The target is a GreA/GreB family transcription elongation factor from the bacterium Sediminispirochaeta. Its binding site combines one face of a helix with neighbouring loops and a short helical turn.

Target sequence: MTEKRIVLSRREYEKLWNIIEAMRSSNRLREPYLRHLYDELQAAVVLDEGVLPAGTVTLYAEVAYTNLSTGSRHQASIVFPADQNHDEKRYSIFTPLGAALIGESEHNRTICYAPAGDIPLRIDAITPPVH

The starting design is a helical minibinder of 78 residues: SEEEFEKAYKRYKKRDPKMAKRIYDLYKEAKKKAKNKEKLRRIEDLMVSMLYALMEMGEEDGETIYKYYQNKLEKLAR

Computed backbone of the complex, before any changes:
Amino acid sequence: MTEKRIVLSRREYEKLWNIIEAMRSSNRLREPYLRHLYDELQAAVVLDEGVLPAGTVTLYAEVAYTNLSTGSRHQASIVFPADQNHDEKRYSIFTPLGAALIGESEHNRTICYAPAGDIPLRIDAITPPVH
Amino acid sequence: SEEEFEKAYKRYKKRDPKMAKRIYDLYKEAKKKAKNKEKLRRIEDLMVSMLYALMEMGEEDGETIYKYYQNKLEKLAR
């Protein structure tokens, strides 16, 4: 059985890989969620922008998700670090949540490797970025 | 892009002004050596990536990230 693989656009993949590889070379992948992101990027399906499936979590999209441990529903956008703003529910790709959601498909389940423990999530809906 | 660099730089500068100054100086030096628009754009992209990596790490690892991207910039100049 093949592993489930995240899906990324070529632009997203190249930028994320450049950053995570720099972190790896400095031994910064000590956090479980960064190791997870690194592993996901190694196995990612990389597609051109025009063929990226609808319902794929991309940077700056609005994502509705459910914490399966509590049943609570949430909304977030995953962004690059310079654009993070917790009051606006914009979280960096380099956080437990960001690493868990990026490149996942609508309706899929994933694991958020948070410091307090692993949190199973389900992706409920994705709204593409508006500008 | 220059806009993305400026946004990331301003945010990072608030966290570590000394490293930020070194990064800005490196950026200026790299831009002086750029011979065309394509190299200038690639320099901007590398500097943004450096800032993003530094935002996610502790102060003790900053030098390693700086040298990683400094090396990338040197190879770009070849």

On the target, K15, N18, I19, A22, M23 and S26 line the helix, R28 follows in a loop, and F80 to D83 and F94 form an adjoining patch. The binder meets these with helices 1, 3 and 4. All structures and effects on binding described here are computed predictions, not measurements. Each mutant is made from, and compared with, the best binder so far, called the parent.

## Mutant 1: R11N/Y68T

Binder R11 rests against target A82 and hydrogen bonds to the backbone of A82 and Q84, while binder Y68 lies on target A22 and S25. Judged against the parent, R11N/Y68T confers diminished predicted binding and is discarded. The mutant cannot be placed reliably on the target. Both shorter side chains may fail to reach their partners, but their effects cannot be separated.

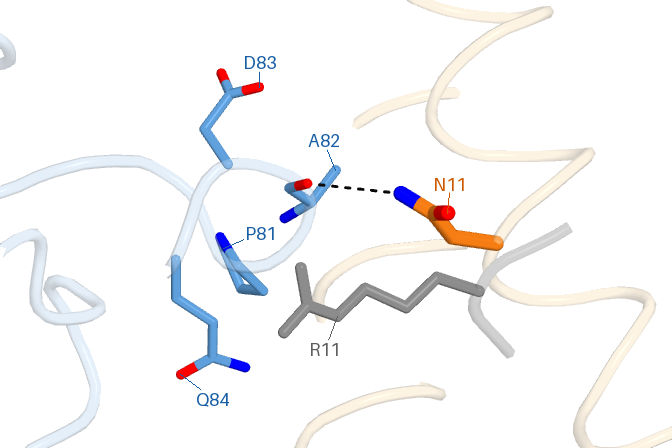
R11N is shown near target P81, A82, D83 and Q84, with the old side chain gray, the new one orange and target residues blue. Throughout, dashed lines are the polar contacts of just the one model drawn; the discussion ignores those that don't recur across predictions.

## Mutant 2: A8R/E56A/Y69L

Binder A8 grazes target A82, E56 contacts target M23 and F94 and hydrogen bonds to S92, and Y69 meets target A22 and the N18 backbone. For the A8R/E56A/Y69L mutant, predicted affinity falls, so the parent stays. No dependable binding arrangement emerges to show which substitution is responsible.

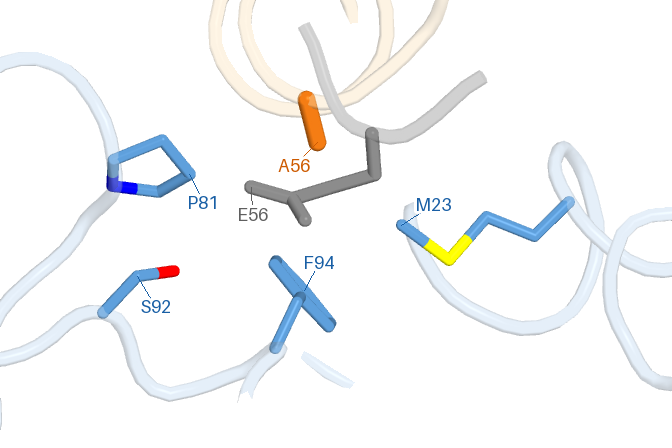
E56A is shown with target M23, P81, S92 and F94.

## Mutant 3: S49A/E56M

Binder S49, in helix 3, only brushes target N18 and I19, and E56 lies against target M23 and F94. The modelled interaction made by S49A/E56M gains strength, and this mutant becomes the parent. A49 now packs against target N18 and I19, and M56 keeps the M23 and F94 contacts without the hydrogen bond to S92. Both substitutions put nonpolar groups beside nonpolar target residues, which probably lowers the cost of shedding water.

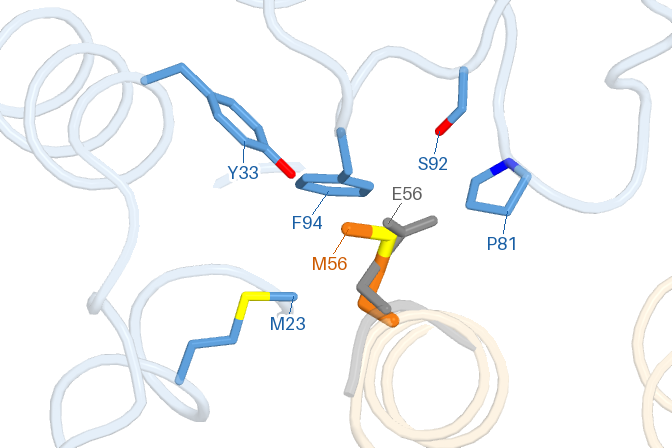
E56M is shown with target M23, Y33, P81, S92 and F94.

## Mutant 4: D61N

Binder D61, in helix 4, forms salt bridges with target R28 and R30. What is modelled here is D61N, and it appears to impair binding, so D61 is retained. Asparagine still touches and hydrogen bonds to target R28, but both salt bridges are gone. Since the size hardly changes, the lost charge is the likely cause.

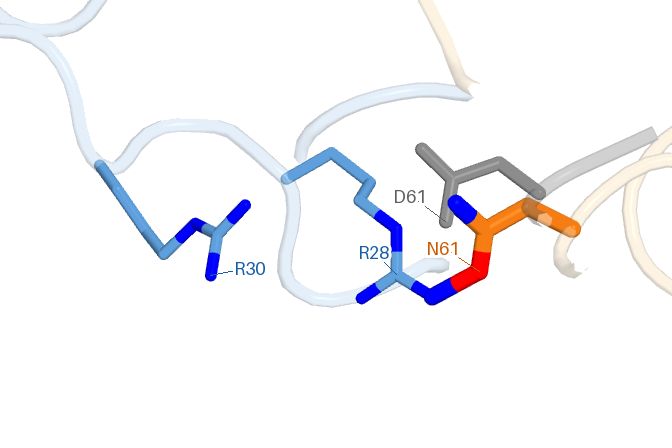
D61N is shown with target R28 and R30.

## Mutant 5: E4D/A49R/A53S

Binder E4 forms a salt bridge with target K15, A49 sits on target N18 and I19, and A53 grazes target I19 and M23. Against the parent, E4D/A49R/A53S confers weaker predicted binding and is dropped. The binder shifts, D4 holds no steady contact, and R49 and S53 only skim the target helix. Aspartate may be too short, or arginine too bulky for the space alanine occupied.

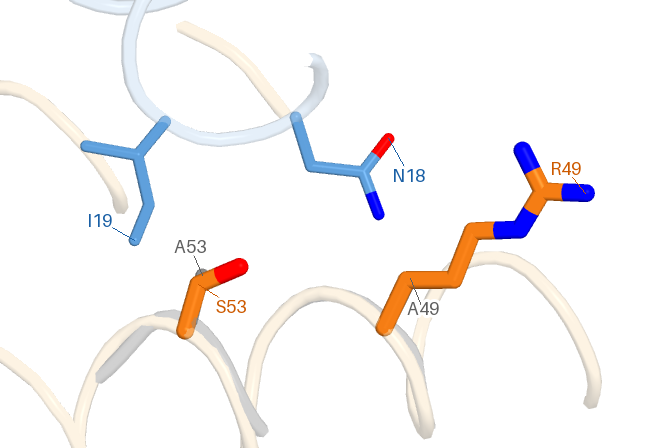
A49R and A53S are shown with target N18 and I19, the old binder being laid onto the new pose.

## Mutant 6: M57T

Binder M57, in the loop after helix 3, touches target M23 and R28. For M57T, predicted affinity rises, and the substitution is carried forward. Threonine keeps only the M23 contact, while binder D61 gains a hydrogen bond to target S26. The smaller side chain may let the start of helix 4 settle more favorably.

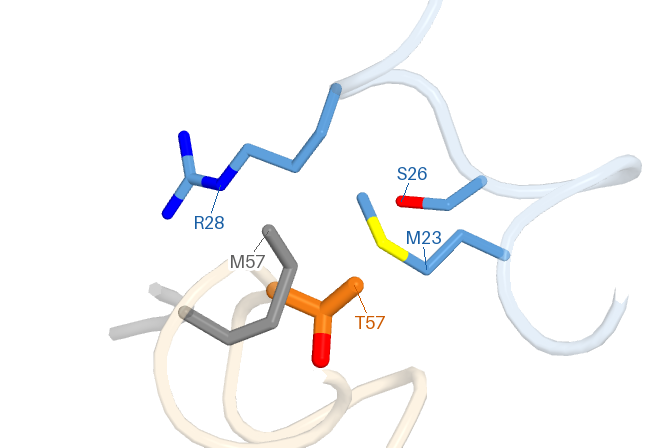
M57T is shown with target M23, S26 and R28.

## Mutant 7: D61Q

Binder D61 now rests against target S26 and hydrogen bonds to it. The computed interaction made by D61Q loses strength, and the parent stands. Glutamine leaves S26 and lies against target R28. As with asparagine, a neutral amide seems a poor replacement for an acid beside this arginine-bearing loop.

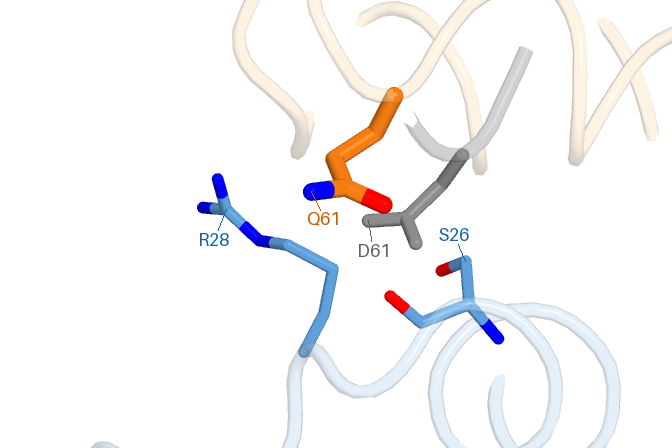
D61Q is shown with target S26 and R28.

## Mutant 8: D61E

The same binder aspartate, bonded to target S26, is lengthened by one methylene group. When modelled, D61E appears to enhance binding, and it joins the parent. Glutamate preserves the S26 interactions and adds a hydrogen bond to the backbone of target N27. Glutamine has similar length, so extra reach apparently helps only when the charge is kept.

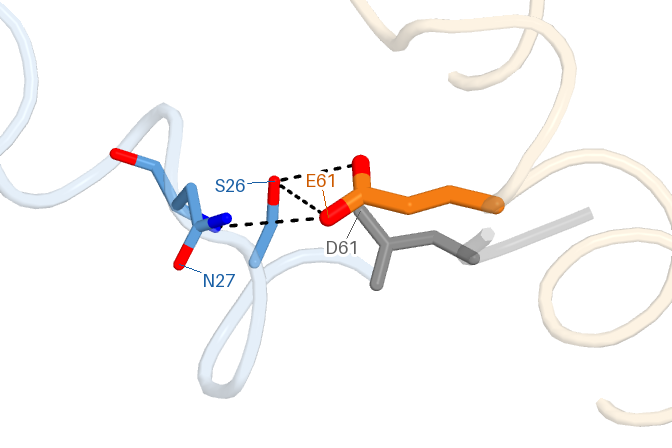
D61E is shown with target S26 and N27.

## Mutant 9: K7R/R41E/Y69F

Binder K7 touches target A82 and pairs with D83, R41 grazes target E14, and Y69 contacts target A22 and hydrogen bonds to the N18 backbone. Judged against the parent, K7R/R41E/Y69F confers improved predicted binding, and all three are kept. R7 maintains the salt bridge, E41 has no lasting contact, and F69 packs against target N18 and A22. The tyrosine hydroxyl thus seems dispensable, although no single substitution can be credited with the gain.

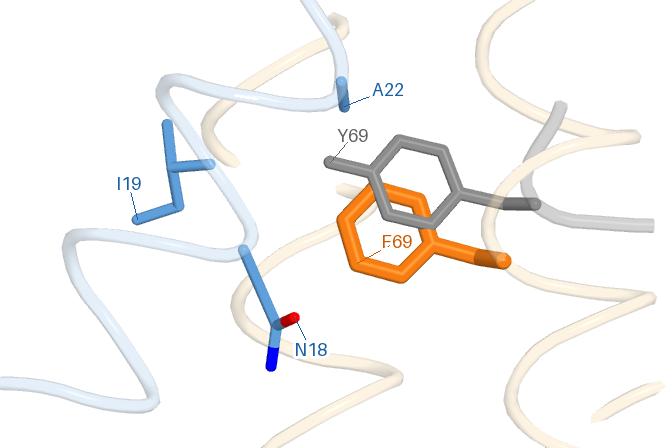
Y69F is shown with target N18, I19 and A22.

## Mutant 10: A49M/Y52M/I65F

Binder A49 contacts target I19, Y52 spans target I19, F80, P81 and A82, and I65 just reaches target A22. For A49M/Y52M/I65F, predicted affinity falls sharply, and the mutant is set aside. No reliable complex is obtained. Crowding at binder position 49 or 65 is plausible, as is disturbed packing at 52.

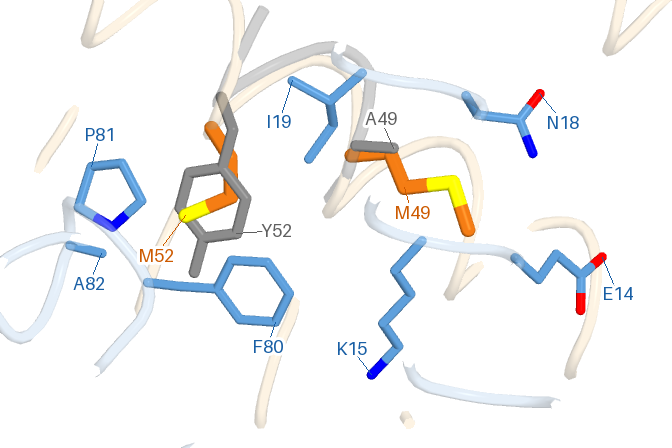
Y52M and A49M are shown with target E14, K15, N18, I19 and F80 to A82.

## Mutant 11: E4K/R7Q/I65L

Binder E4 and R7 form salt bridges with target K15 and D83, respectively, while I65 brushes target A22. The modelled interaction made by E4K/R7Q/I65L loses much of its strength, leaving the parent in place. The binder's position becomes uncertain. Reversing one charge and removing another would break both ion pairs, a likely explanation, though I65L may contribute.

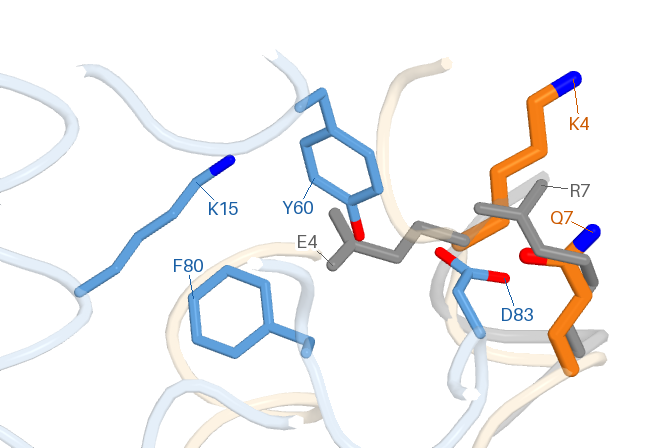
E4K and R7Q are shown with target K15, Y60, F80 and D83.

## Mutant 12: A53L

Binder A53 makes only glancing contact with target I19, A22 and M23. Modelled alone, A53L appears to impair binding severely and is not adopted here. Leucine packs against target A22 and M23, but binder V48 loses target K15, and binder M56 loses target L34 and a backbone hydrogen bond to R28. In this parent, the added bulk seems to be accommodated at its neighbours' expense.

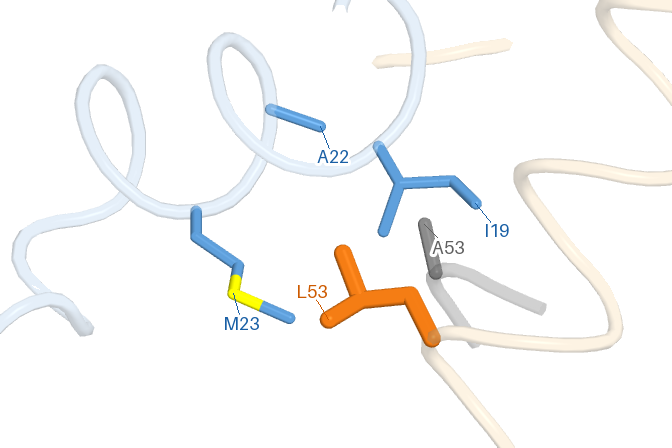
A53L is shown with target I19, A22 and M23.

## Mutant 13: A8I

Binder A8, in helix 1, lies just within reach of target A82. Compared with the parent, A8I confers diminished predicted binding and is rejected. Isoleucine touches A82 no more than alanine does, while contacts rearrange elsewhere. The local contacts do not explain the loss.

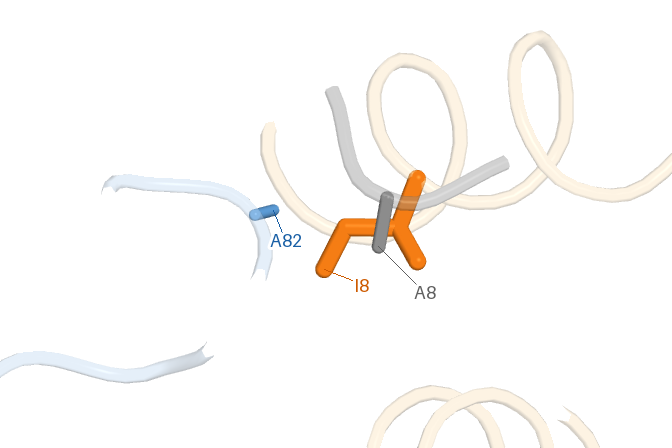
A8I is shown with target A82.

## Mutant 14: D45G/Y52F/F69H

Binder D45 forms a salt bridge with target R11, Y52 covers target I19 and F80 to A82, and F69 rests on target N18 and A22. For D45G/Y52F/F69H, computed affinity falls steeply, and the parent is unchanged. The mutant has no well-defined placement. Glycine removes an acid and may destabilize helix 3, but either ring substitution could also matter.

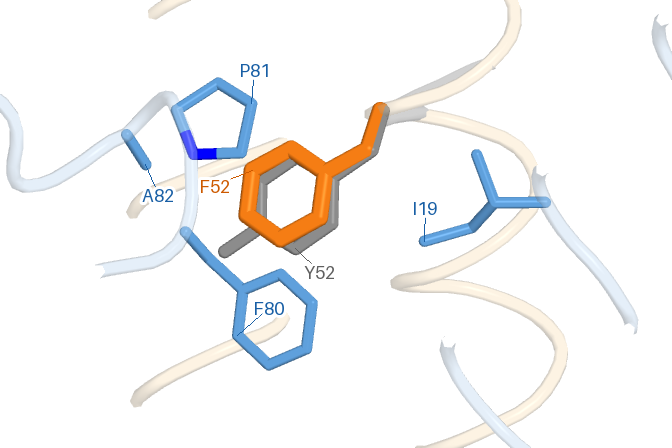
Y52F is shown with target I19, F80, P81 and A82, the mutant being laid onto the parent's pose.

## Mutant 15: R11K/Y52Q/A53L

Binder R11 hydrogen bonds to the backbone of target A82, Y52 covers target I19 and F80 to A82, and A53 skims target I19, A22 and M23. The predicted interaction made by R11K/Y52Q/A53L gains strength, and this mutant becomes the parent.

The binder shifts on the target. K11 keeps the backbone bond and adds a salt bridge to target D83. Q52 retains the tyrosine's partners and also hydrogen bonds to the backbone of target A82, while L53 packs against target I19, A22 and M23. Since A53L alone is strongly unfavorable in the predictions, its effect seems to depend on context. Perhaps replacing the adjacent ring with a flexible glutamine makes room for leucine.

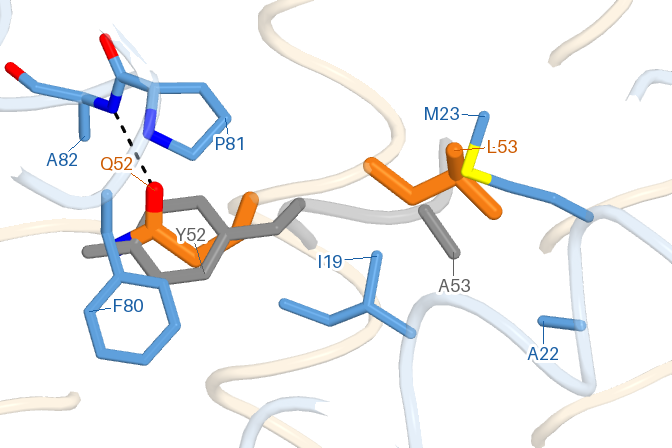
Y52Q and A53L are shown with target I19, A22, M23 and F80 to A82.

## Mutant 16: E4Y/E61D

Binder E4 pairs with target K15, and E61 now pairs with target R28. What is modelled in this case is E4Y/E61D, and it appears to impair binding, so neither substitution is kept. Y4 touches target Y60 in place of the salt bridge, whereas D61 still pairs with target R28. The lost ion pair is one likely cause, but binder I65 also loses contact with R28, and the shorter acid may share the blame.

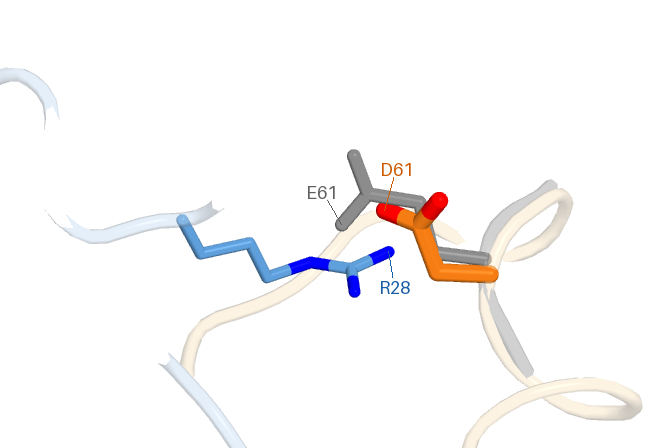
E61D is shown with target R28.

## Mutant 17: R42K

Binder R42, in helix 3, has no persistent contact with the target. Judged against the parent, R42K confers essentially no change in predicted binding, and R42 stays. Lysine likewise finds no partner, as suits a neutral result from an exchange that preserves charge.

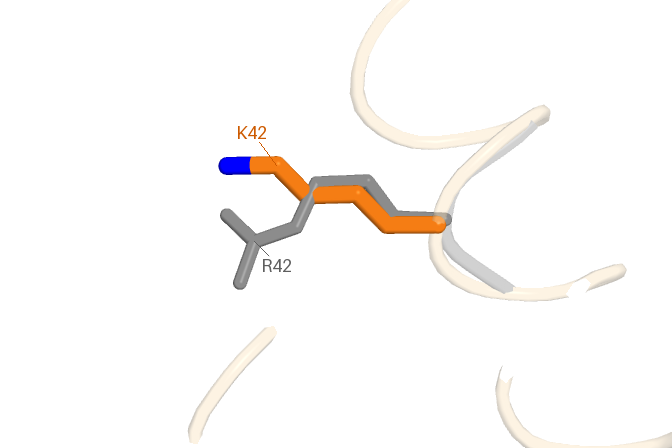
R42K is shown, with no target residue near enough to draw.

## Mutant 18: L46T/Y68L/F69S

Binder L46 lies against target N18, Y68 against target A22 and S25, and F69 against target A22. For L46T/Y68L/F69S, predicted affinity falls markedly, and the parent is retained. T46 and S69 make no steady contact, and L68 reaches only target A22. The smaller side chains probably leave too much of the target helix uncovered.

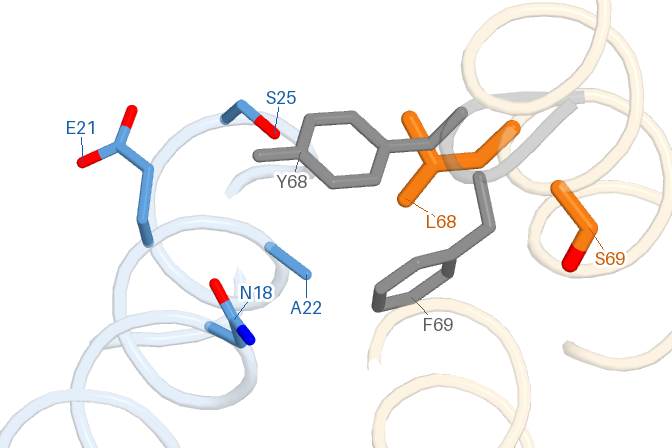
Y68L and F69S are shown with target N18, E21, A22 and S25.

## The resulting design

The best design is mutant 15, which is predicted to bind far better than the start and has a confidently modelled interface. It carries K7R/R11K/R41E/S49A/Y52Q/A53L/E56M/M57T/D61E/Y69F.

Final sequence: SEEEFERAYKKYKKRDPKMAKRIYDLYKEAKKKAKNKEKLERIEDLMVAMLQLLMMTGEEEGETIYKYFQNKLEKLAR

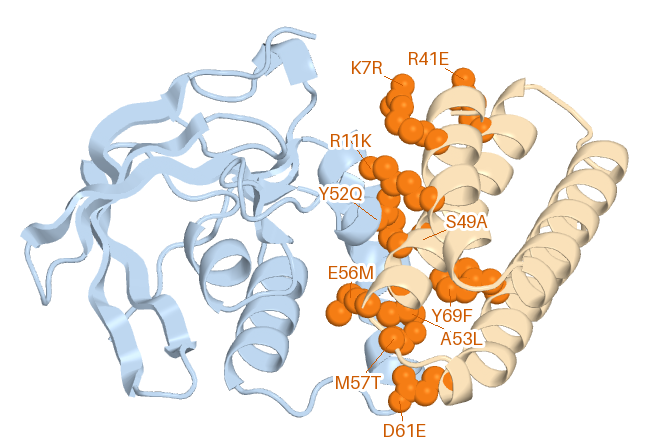
The final complex is shown with the target pale blue, the binder pale orange and side chains that differ from the start as orange spheres.

The predictions favor a largely nonpolar cover for the target helix. Binder L46 and a small A49 meet target N18, L53 spans target I19, A22 and M23, and the aromatic Y68 and F69 lie over target A22. At the adjoining patch, they favor a hydrophobic M56 against target P81 and F94, with the donors K11 and Q52 bonding to the backbone of target A82. Complementary charges surround this core: binder E4, K11, D45 and E61 pair with target K15, D83, R11 and R28, respectively.

Single substitutions most directly support glutamate at binder position 61, threonine over methionine at 57, and alanine over isoleucine at 8; the other preferences rest on combined changes. The predictions disfavor neutral amides at 61, and mutants that put bulk at 49, give up the E4 salt bridge or remove the rings at 68 and 69. They accept leucine at 53 in the company of K11 and Q52, but not on its own.